# Mutating a minibinder against a Poribacteria nucleotidyltransferase domain

The target was a nucleotidyltransferase domain-containing protein from a Poribacteria bacterium. Its site was a largely helical surface with a neighboring strand.

Target sequence: MPYTLVDKIIKAQRAENEKTRKQVLAAVTEILSAITLKYGFSEAYIFGSTVKKGKFHSESDVDIAIFNLSNQHFFSLMAEMSRRLERNVDLYQIEKMDEGLRRKVEEQGLLWKKQDLIF

Starting minibinder, 91 residues: MNKKKFKKLKKKFKKIRKKLKKKGISLFIPSLGLDEFFKIIVDNYEYLKEQGKPGPAKEFAENLKAFLKSKGVSKKKISIIVGVVIVILLS

This is the structural model for those sequences.
């Protein structure tokens, strides 16, 4: 019984989840680019299920580690990203991360950098 | 905020945390530790005040709620933590 209705439903759900993952990743990248000057950061990692094929679900959080994020912007940046993405965002200051988690982020995360300004 | 006022507010926070612990209510302190967490709280609030927008305490409370929710803190504990922090910041 290798081809059940359940197998077809699961495959369709996996395809929809992967489509959502790609849309969320693109949205995160666009938002980071739009707000980099407002919050004064220029580098970040996107990590967790958002950057892992097949691991993102409809209720998945978005994990972001930001370089040189000032304390004064921490809560407001996370709130703005959560609002724009309409989902929970876990925000980290990479310099304050636990060493083991930081290593995983550097190994498995997608590095985002602010593009140079064009004259 | 000057260092003297910061230490005073942190002392109030620790005192309230101790009272709540006696009643069986443990306030969330992230792995950063209490000193660093409270510094982030104060820096965020002072920034919102400096922006001159109406309602900096309300905006700060919403931001802190979003953070605590992202760390898995229960809705009931979020209300307590945010209330305590706001009372301290406004004192």
């Amino acid at each position: 019984m290798p081809y059940t209705l359940v197998d077809k439903i699961i495959k369709a759900q996996r395809a929809e989840n992967e489509k959502t993952r790609k849309q969320v990743l693109a949205a995160v990248t666009e938002i980071l680019s739009a707000i980099t000057l407002k919050y004064g950061f220029s580098e970040a990692y996107i990590f967790g299920s958002t950057v892992k094929k097949g691991k993102f679900h409809s209720e998945s959080d978005v994990d972001i580690a930001i370089f040189n994020l000032s304390n004064q912007h921490f809560f407001s940046l996370m709130a703005e990203m959560s609002r724009r993405l309409e989902r929970n965002v876990d925000l980290y200051q990479i310099e304050k991360m636990d060493e083991g988690l930081r290593r995983k982020v550097e190994e498995q995360g997608l590095l985002w950098k602010k593009q140079d300004l064009i004259f | 905020m000057n260092k003297k006022k910061f230490k005073k507010l942190k002392k109030k926070f620790k005192k309230i945390r101790k009272k709540l612990k006696k009643k069986g209510i443990s306030l969330f302190i992230p792995s950063l530790g209490l000193d660093e967490f409270f510094k982030i709280i104060v820096d965020n609030y002072e920034y919102l005040k400096e922006q001159g927008k109406p309602g900096p305490a309300k905006e700060f409370a919403e931001n802190l709620k979003a953070f605590l929710k992202s760390k898995g803190v229960s809705k009931k504990k979020i209300s307590i933590i945010v209330g305590v922090v706001i009372v301290i910041l406004l004192s």

All structures and binding effects described here were computed, and none were measured.

The site centered on a hydrophobic patch of target F74, F75 and M78, bordered by N71, Q72, H73 and K96. The binder approached with its second and third helices, surrounding target F75 with I40, I41, N44, F60, N63, L64 and F67. Each variant was made from the working design, the best so far, and compared with it.

## The hydrophobic patch and its border

The double mutation E36K and I40K, in binder helix 2, scored far below the starting design. E36 had formed a salt bridge with target K96, while I40 had rested against target N71, F74 and F75. The variant could not be placed reliably on the target. Charge repulsion near K96 was a plausible cause, though this pair alone could not separate the two mutations.

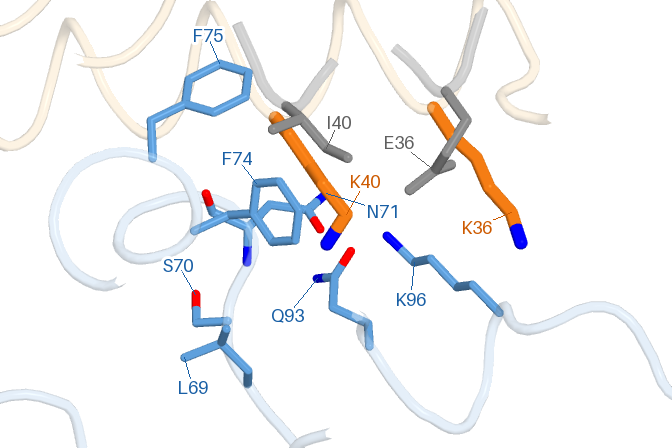
E36K and I40K are overlaid on the earlier pose near target F74, F75 and K96, with old side chains gray, new ones orange and target residues blue. Each close-up shows one of several predicted models, with close polar atoms joined by dashes; only those that persist from model to model count as bonds in the text.

Predicted affinity decreased with F60V, in helix 3. The binder's phenylalanine had touched target F75, and with valine no dependable pose emerged. A short, branched side chain may have filled this space poorly, and valine also tends to be less comfortable in helices.

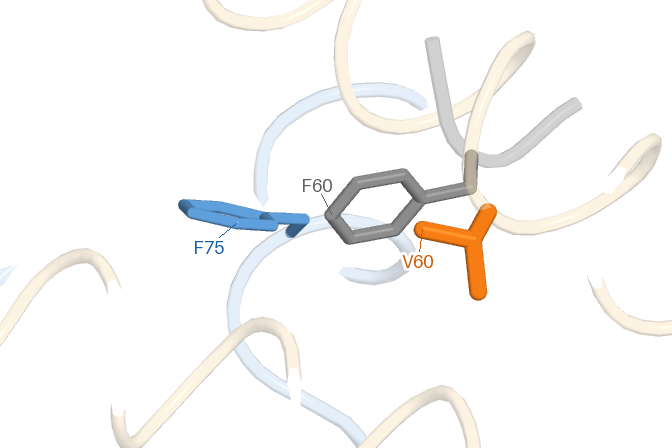
F60V is shown beside target F75.

Together, I40Q and N63Y were computed to be highly unfavorable. Both original residues had contacted target F75, from different helices, and the variant's placement was uncertain. Either added polarity at position 40 or a bulky ring at 63 might have disturbed the fit.

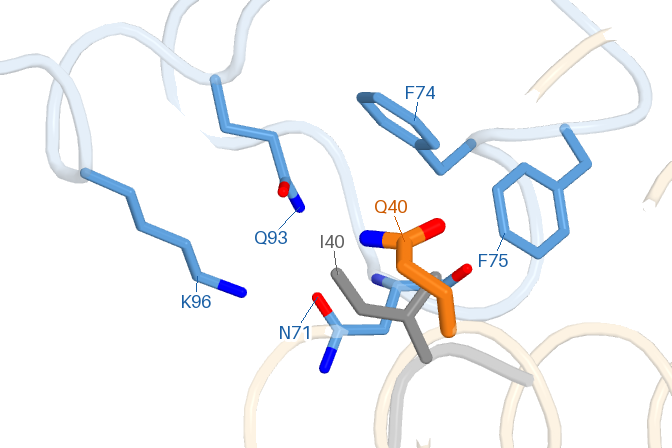
I40Q is laid onto the earlier pose near target N71, F74 and F75.

The variant with N44H and S70I scored below the working design. In helix 2, H44 hydrogen-bonded to the backbone of target Q72, where asparagine had bonded to that of N71. In helix 3, serine had only grazed the target, whereas I70 lay against target M78, N88 and D90. Binder F60 lost contact with target F75, so gains at the edge may have come at the center's expense.

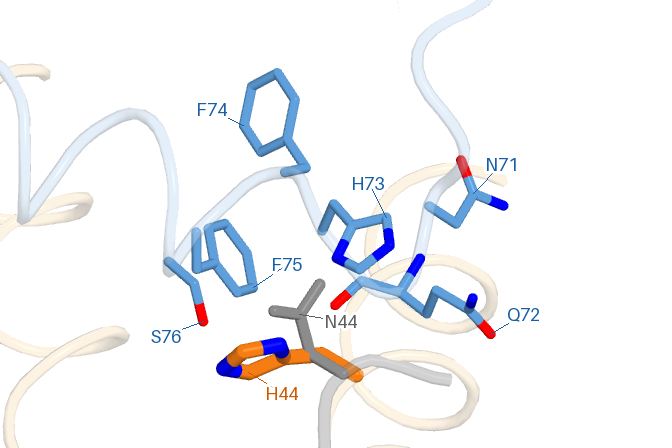
N44H is shown with target N71, Q72 and F75.

## The face of helix 3

S70L alone sharply decreased predicted affinity. Serine had sat just within reach of target M78, V89 and D90, and leucine left the binding mode unresolved. Taken with the isoleucine variant, this suggested that a larger hydrophobic residue suited this partly polar edge poorly.

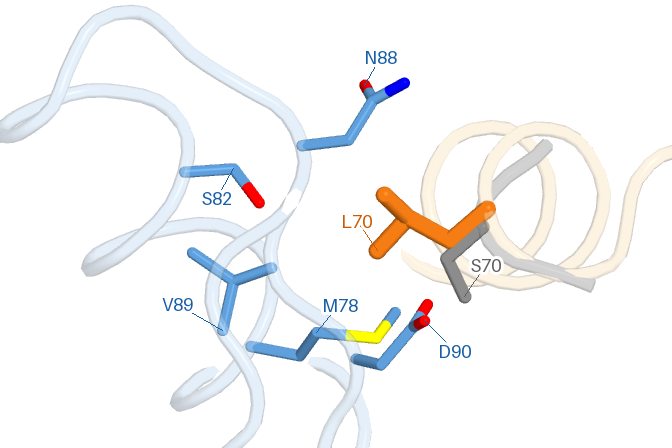
S70L is superimposed on the earlier pose near target M78, V89 and D90.

Combining F67I with K69F was computed to be strongly unfavorable. Binder F67 had spanned target F74, F75 and M78, while K69 had only brushed target N88. No reliable complex was predicted. Losing the broad aromatic contact seemed a likely cause, but neither mutation was tried alone.

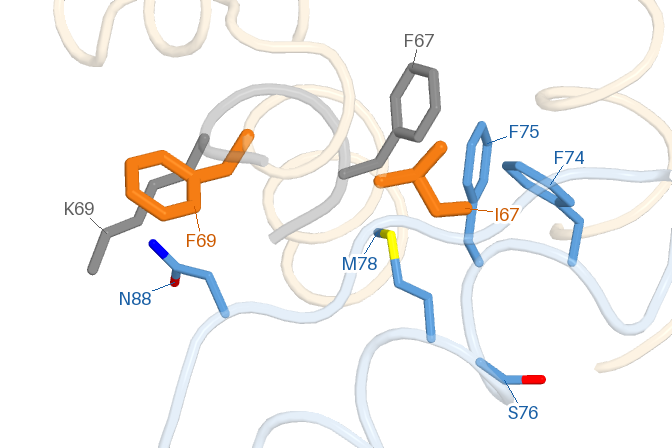
F67I and K69F are overlaid on the earlier pose beside target F74, F75, M78 and N88.

A66D scored below the working design. The binder's alanine had made slight contact with target M78 and A79, and the aspartate variant had no well-defined placement. A carboxylate beside these nonpolar residues would probably have shed water without gaining a partner.

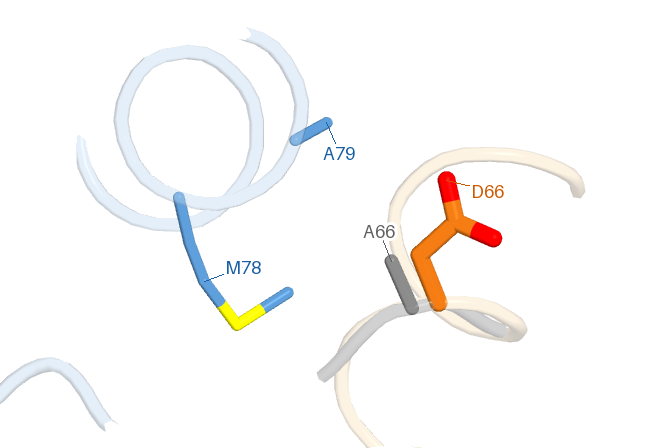
A66D is shown next to target M78 and A79.

With N63D, predicted affinity decreased. Binder N63 had lain against target F75, and the new pose was too uncertain to interpret. Because aspartate nearly matches asparagine in shape, the cost likely came from its charge or the loss of a hydrogen-bond donor.

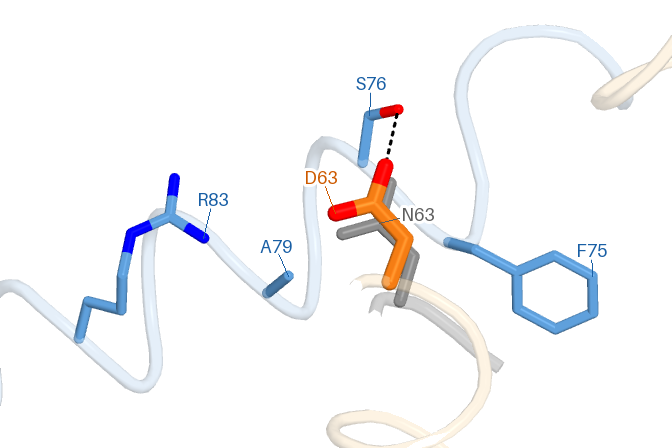
N63D is shown among target F75, S76, A79 and R83.

## The binder loop and the polar rim

L32A, in a binder loop, left predicted affinity essentially unchanged and was not kept. Alanine touched target K96 as leucine had. Binder S31 gained a hydrogen bond to the backbone of K96, while binder N44 lost its bond to that of target N71. The leucine's extra bulk appeared dispensable.

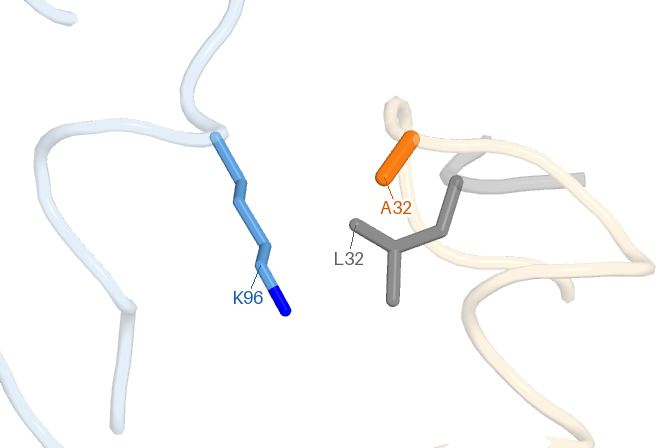
L32A is shown beside target K96.

The pairing of N44F and A66F was computed to be unfavorable. Phenylalanine at 44 could not supply asparagine's side-chain hydrogen bonding near target N71, and at 66 it put a large ring near target M78 and A79. Without a trustworthy pose, lost bonding and crowding could not be told apart.

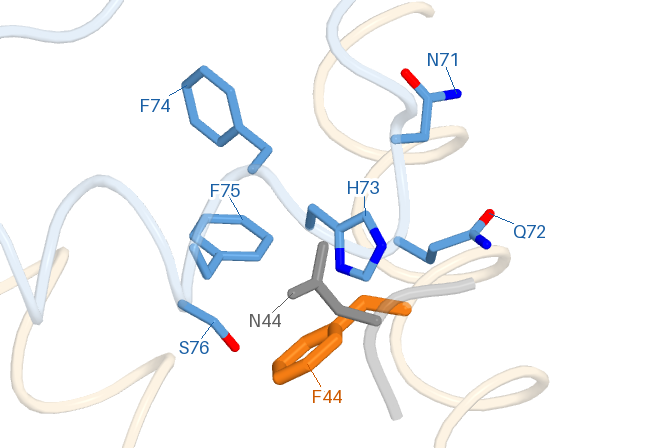
N44F is shown with target N71, Q72 and F75.

I40K by itself scored above the starting design and became the working design. Lysine retained isoleucine's contacts with target N71, F74 and F75 and added a hydrogen bond to target Q93, despite lying near the positive target K96. Its hydrocarbon stem apparently served the patch while its amine reached the rim. Binder N44 traded its contacts with target N71 and Q72 for a hydrogen bond to S76, and binder F60 eased away from target F75. The result implicated E36K in the earlier double mutation, at least alongside K40.

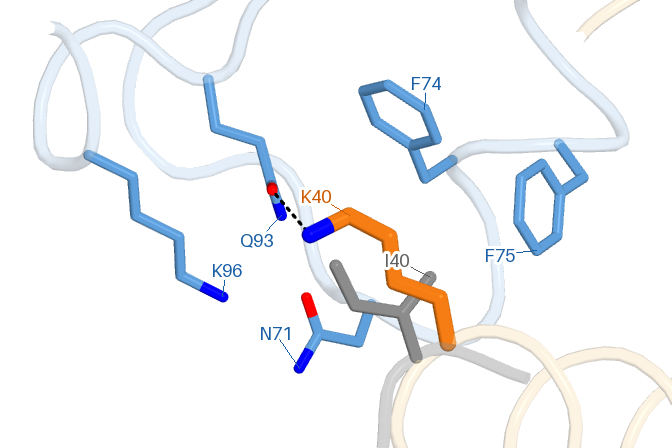
I40K is shown with target N71, F74, F75, Q93 and K96.

Predicted affinity decreased steeply with K40S and D43H. Binder K40 had linked the patch to target Q93, and D43 had rested on target N71 and Q72. The variant gave no credible pose. Serine was probably too short to replace lysine, although the histidine could also have contributed.

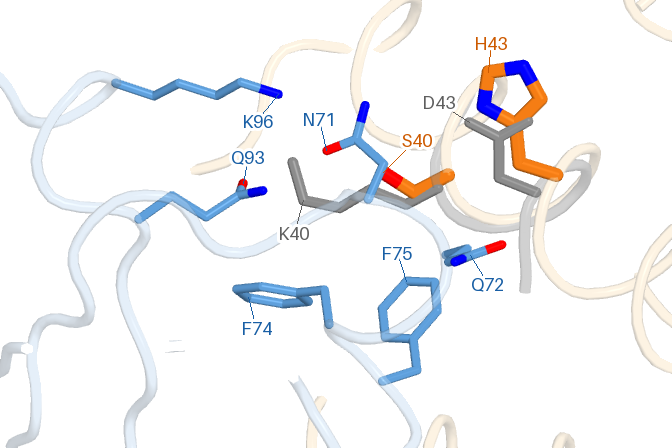
K40S and D43H are laid onto the earlier pose near target N71, Q72, F75 and Q93.

## The two helices around target F75

F60M with A66V scored far above the working design, and both were carried forward with K40. M60 settled against target F75, which F60 had by then only skimmed. V66 kept alanine's contact with target A79 and also engaged M78. Binder S70 gained contact with target N88, while binder N44 and N63 lost contact with target F75 and A79, respectively. A flexible methionine and a modestly larger residue at 66 plausibly fitted the nonpolar surface more closely, but their separate contributions were unknown.

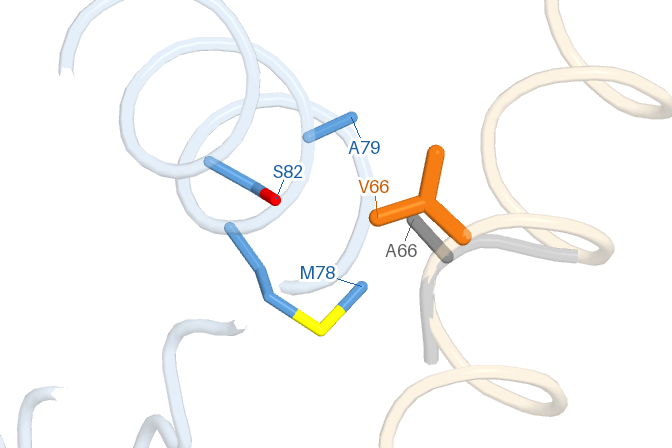
A66V is shown beside target M78, A79 and S82.

K40Q was computed to be unfavorable. Glutamine preserved the contacts with target N71, F74 and F75 and the hydrogen bond to Q93, and it removed the like charge near target K96. Binder N44 even regained contact with F75. The contacts did not explain the decline.

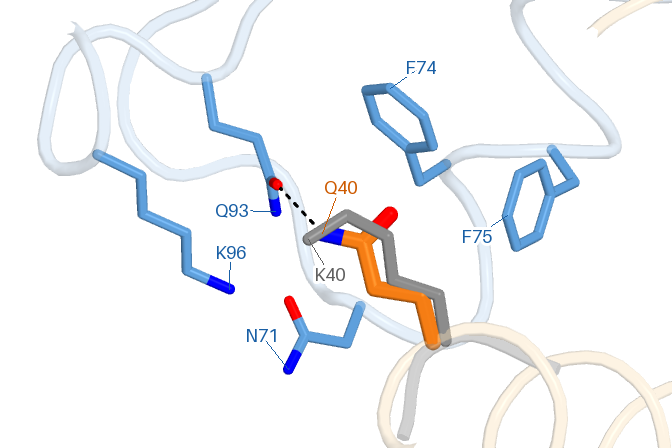
K40Q is shown with target N71, F74, F75, Q93 and K96.

## The flanks of the site

Introducing Y47R and K71L greatly decreased predicted affinity. Binder Y47 had leaned on target Q72 and H73, and binder K71, in helix 3, had formed a salt bridge with target D90. The variant could not be positioned with confidence. It gave up both an aromatic contact and a charge pair, and either might have mattered.

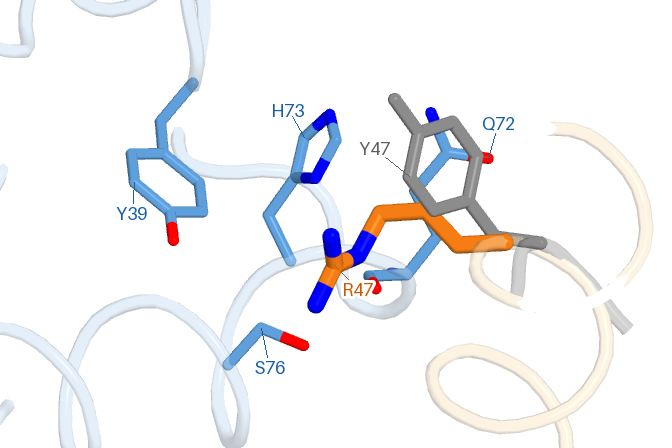
Y47R is overlaid on the earlier pose near target Q72 and H73.

The variant carrying N63E and K71L scored far below the working design. E63 kept asparagine's contact with target F75 and hydrogen bond to S76, and also pressed against target S76 and A79. Binder L71 lost the salt bridge and found no lasting partner. Binder E36, N44 and S70 also lost interactions. K71L had now appeared in two large declines, which suggested that the bridge mattered without isolating it.

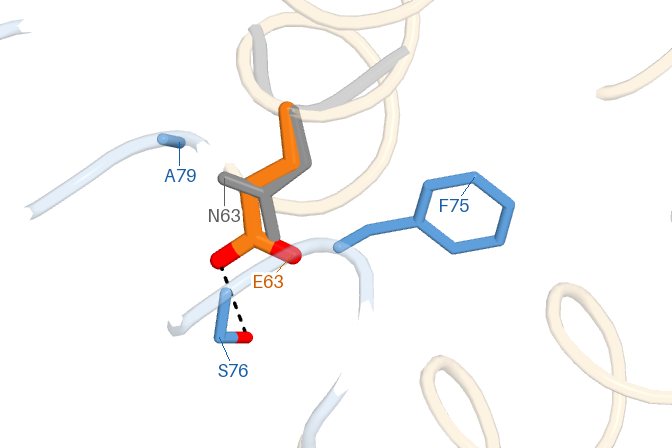
N63E is shown with target F75, S76 and A79.

E36R plus L64M was computed to be very unfavorable. Arginine replaced glutamate's salt bridge to target K96 with a hydrogen bond to its backbone, and M64 did not maintain leucine's contact with target F75. As with E36K, reversing this charge may have been costly, though the lost hydrophobic contact could also have been responsible.

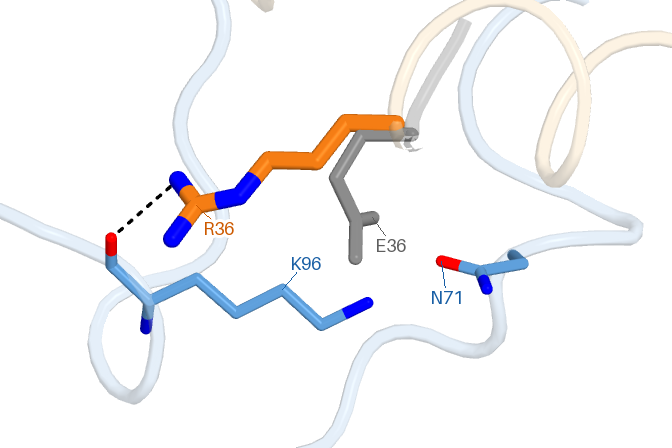
E36R is shown near target N71 and K96.

## What the target wanted from a binder

The best design overall carried I40K, F60M and A66V. It scored far above the start, and its interface was predicted with confidence.

Final sequence: MNKKKFKKLKKKFKKIRKKLKKKGISLFIPSLGLDEFFKKIVDNYEYLKEQGKPGPAKEMAENLKVFLKSKGVSKKKISIIVGVVIVILLS

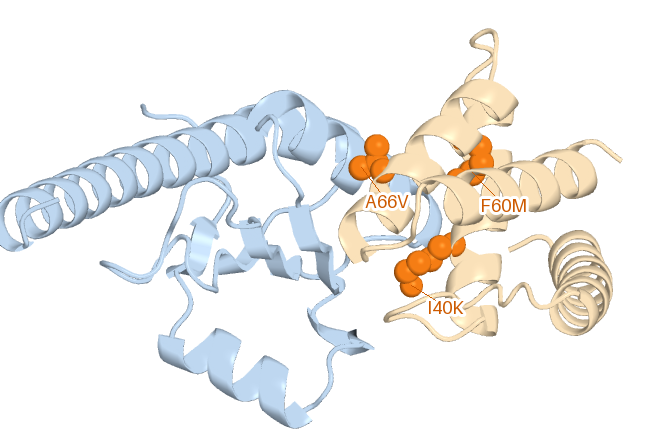
The final complex is shown with the target pale blue, the binder pale orange and the mutated side chains as orange spheres.

The predictions favored a nonpolar enclosure for target F75, built from binder F37, I41, M60, L64 and F67, with a compact V66 against target M78 and A79. At binder position 40 they preferred lysine, which crossed the patch and reached target Q93, over isoleucine or glutamine.

Around that core, the favored design kept neutral amides at binder 44 and 63 for hydrogen bonds to target S76, with D43 and aromatic Y47 against the target's N71–H73 rim. It paired acidic binder E36 with target K96 and basic binder K71 with target D90.

Single mutations argued against valine at 60, aspartate at 63 or 66, and leucine in place of the small serine at 70. Less directly, because the mutations came in pairs, the predictions also discouraged breaking either salt bridge, putting a ring at 44, or removing the aromatics at 47 and 67.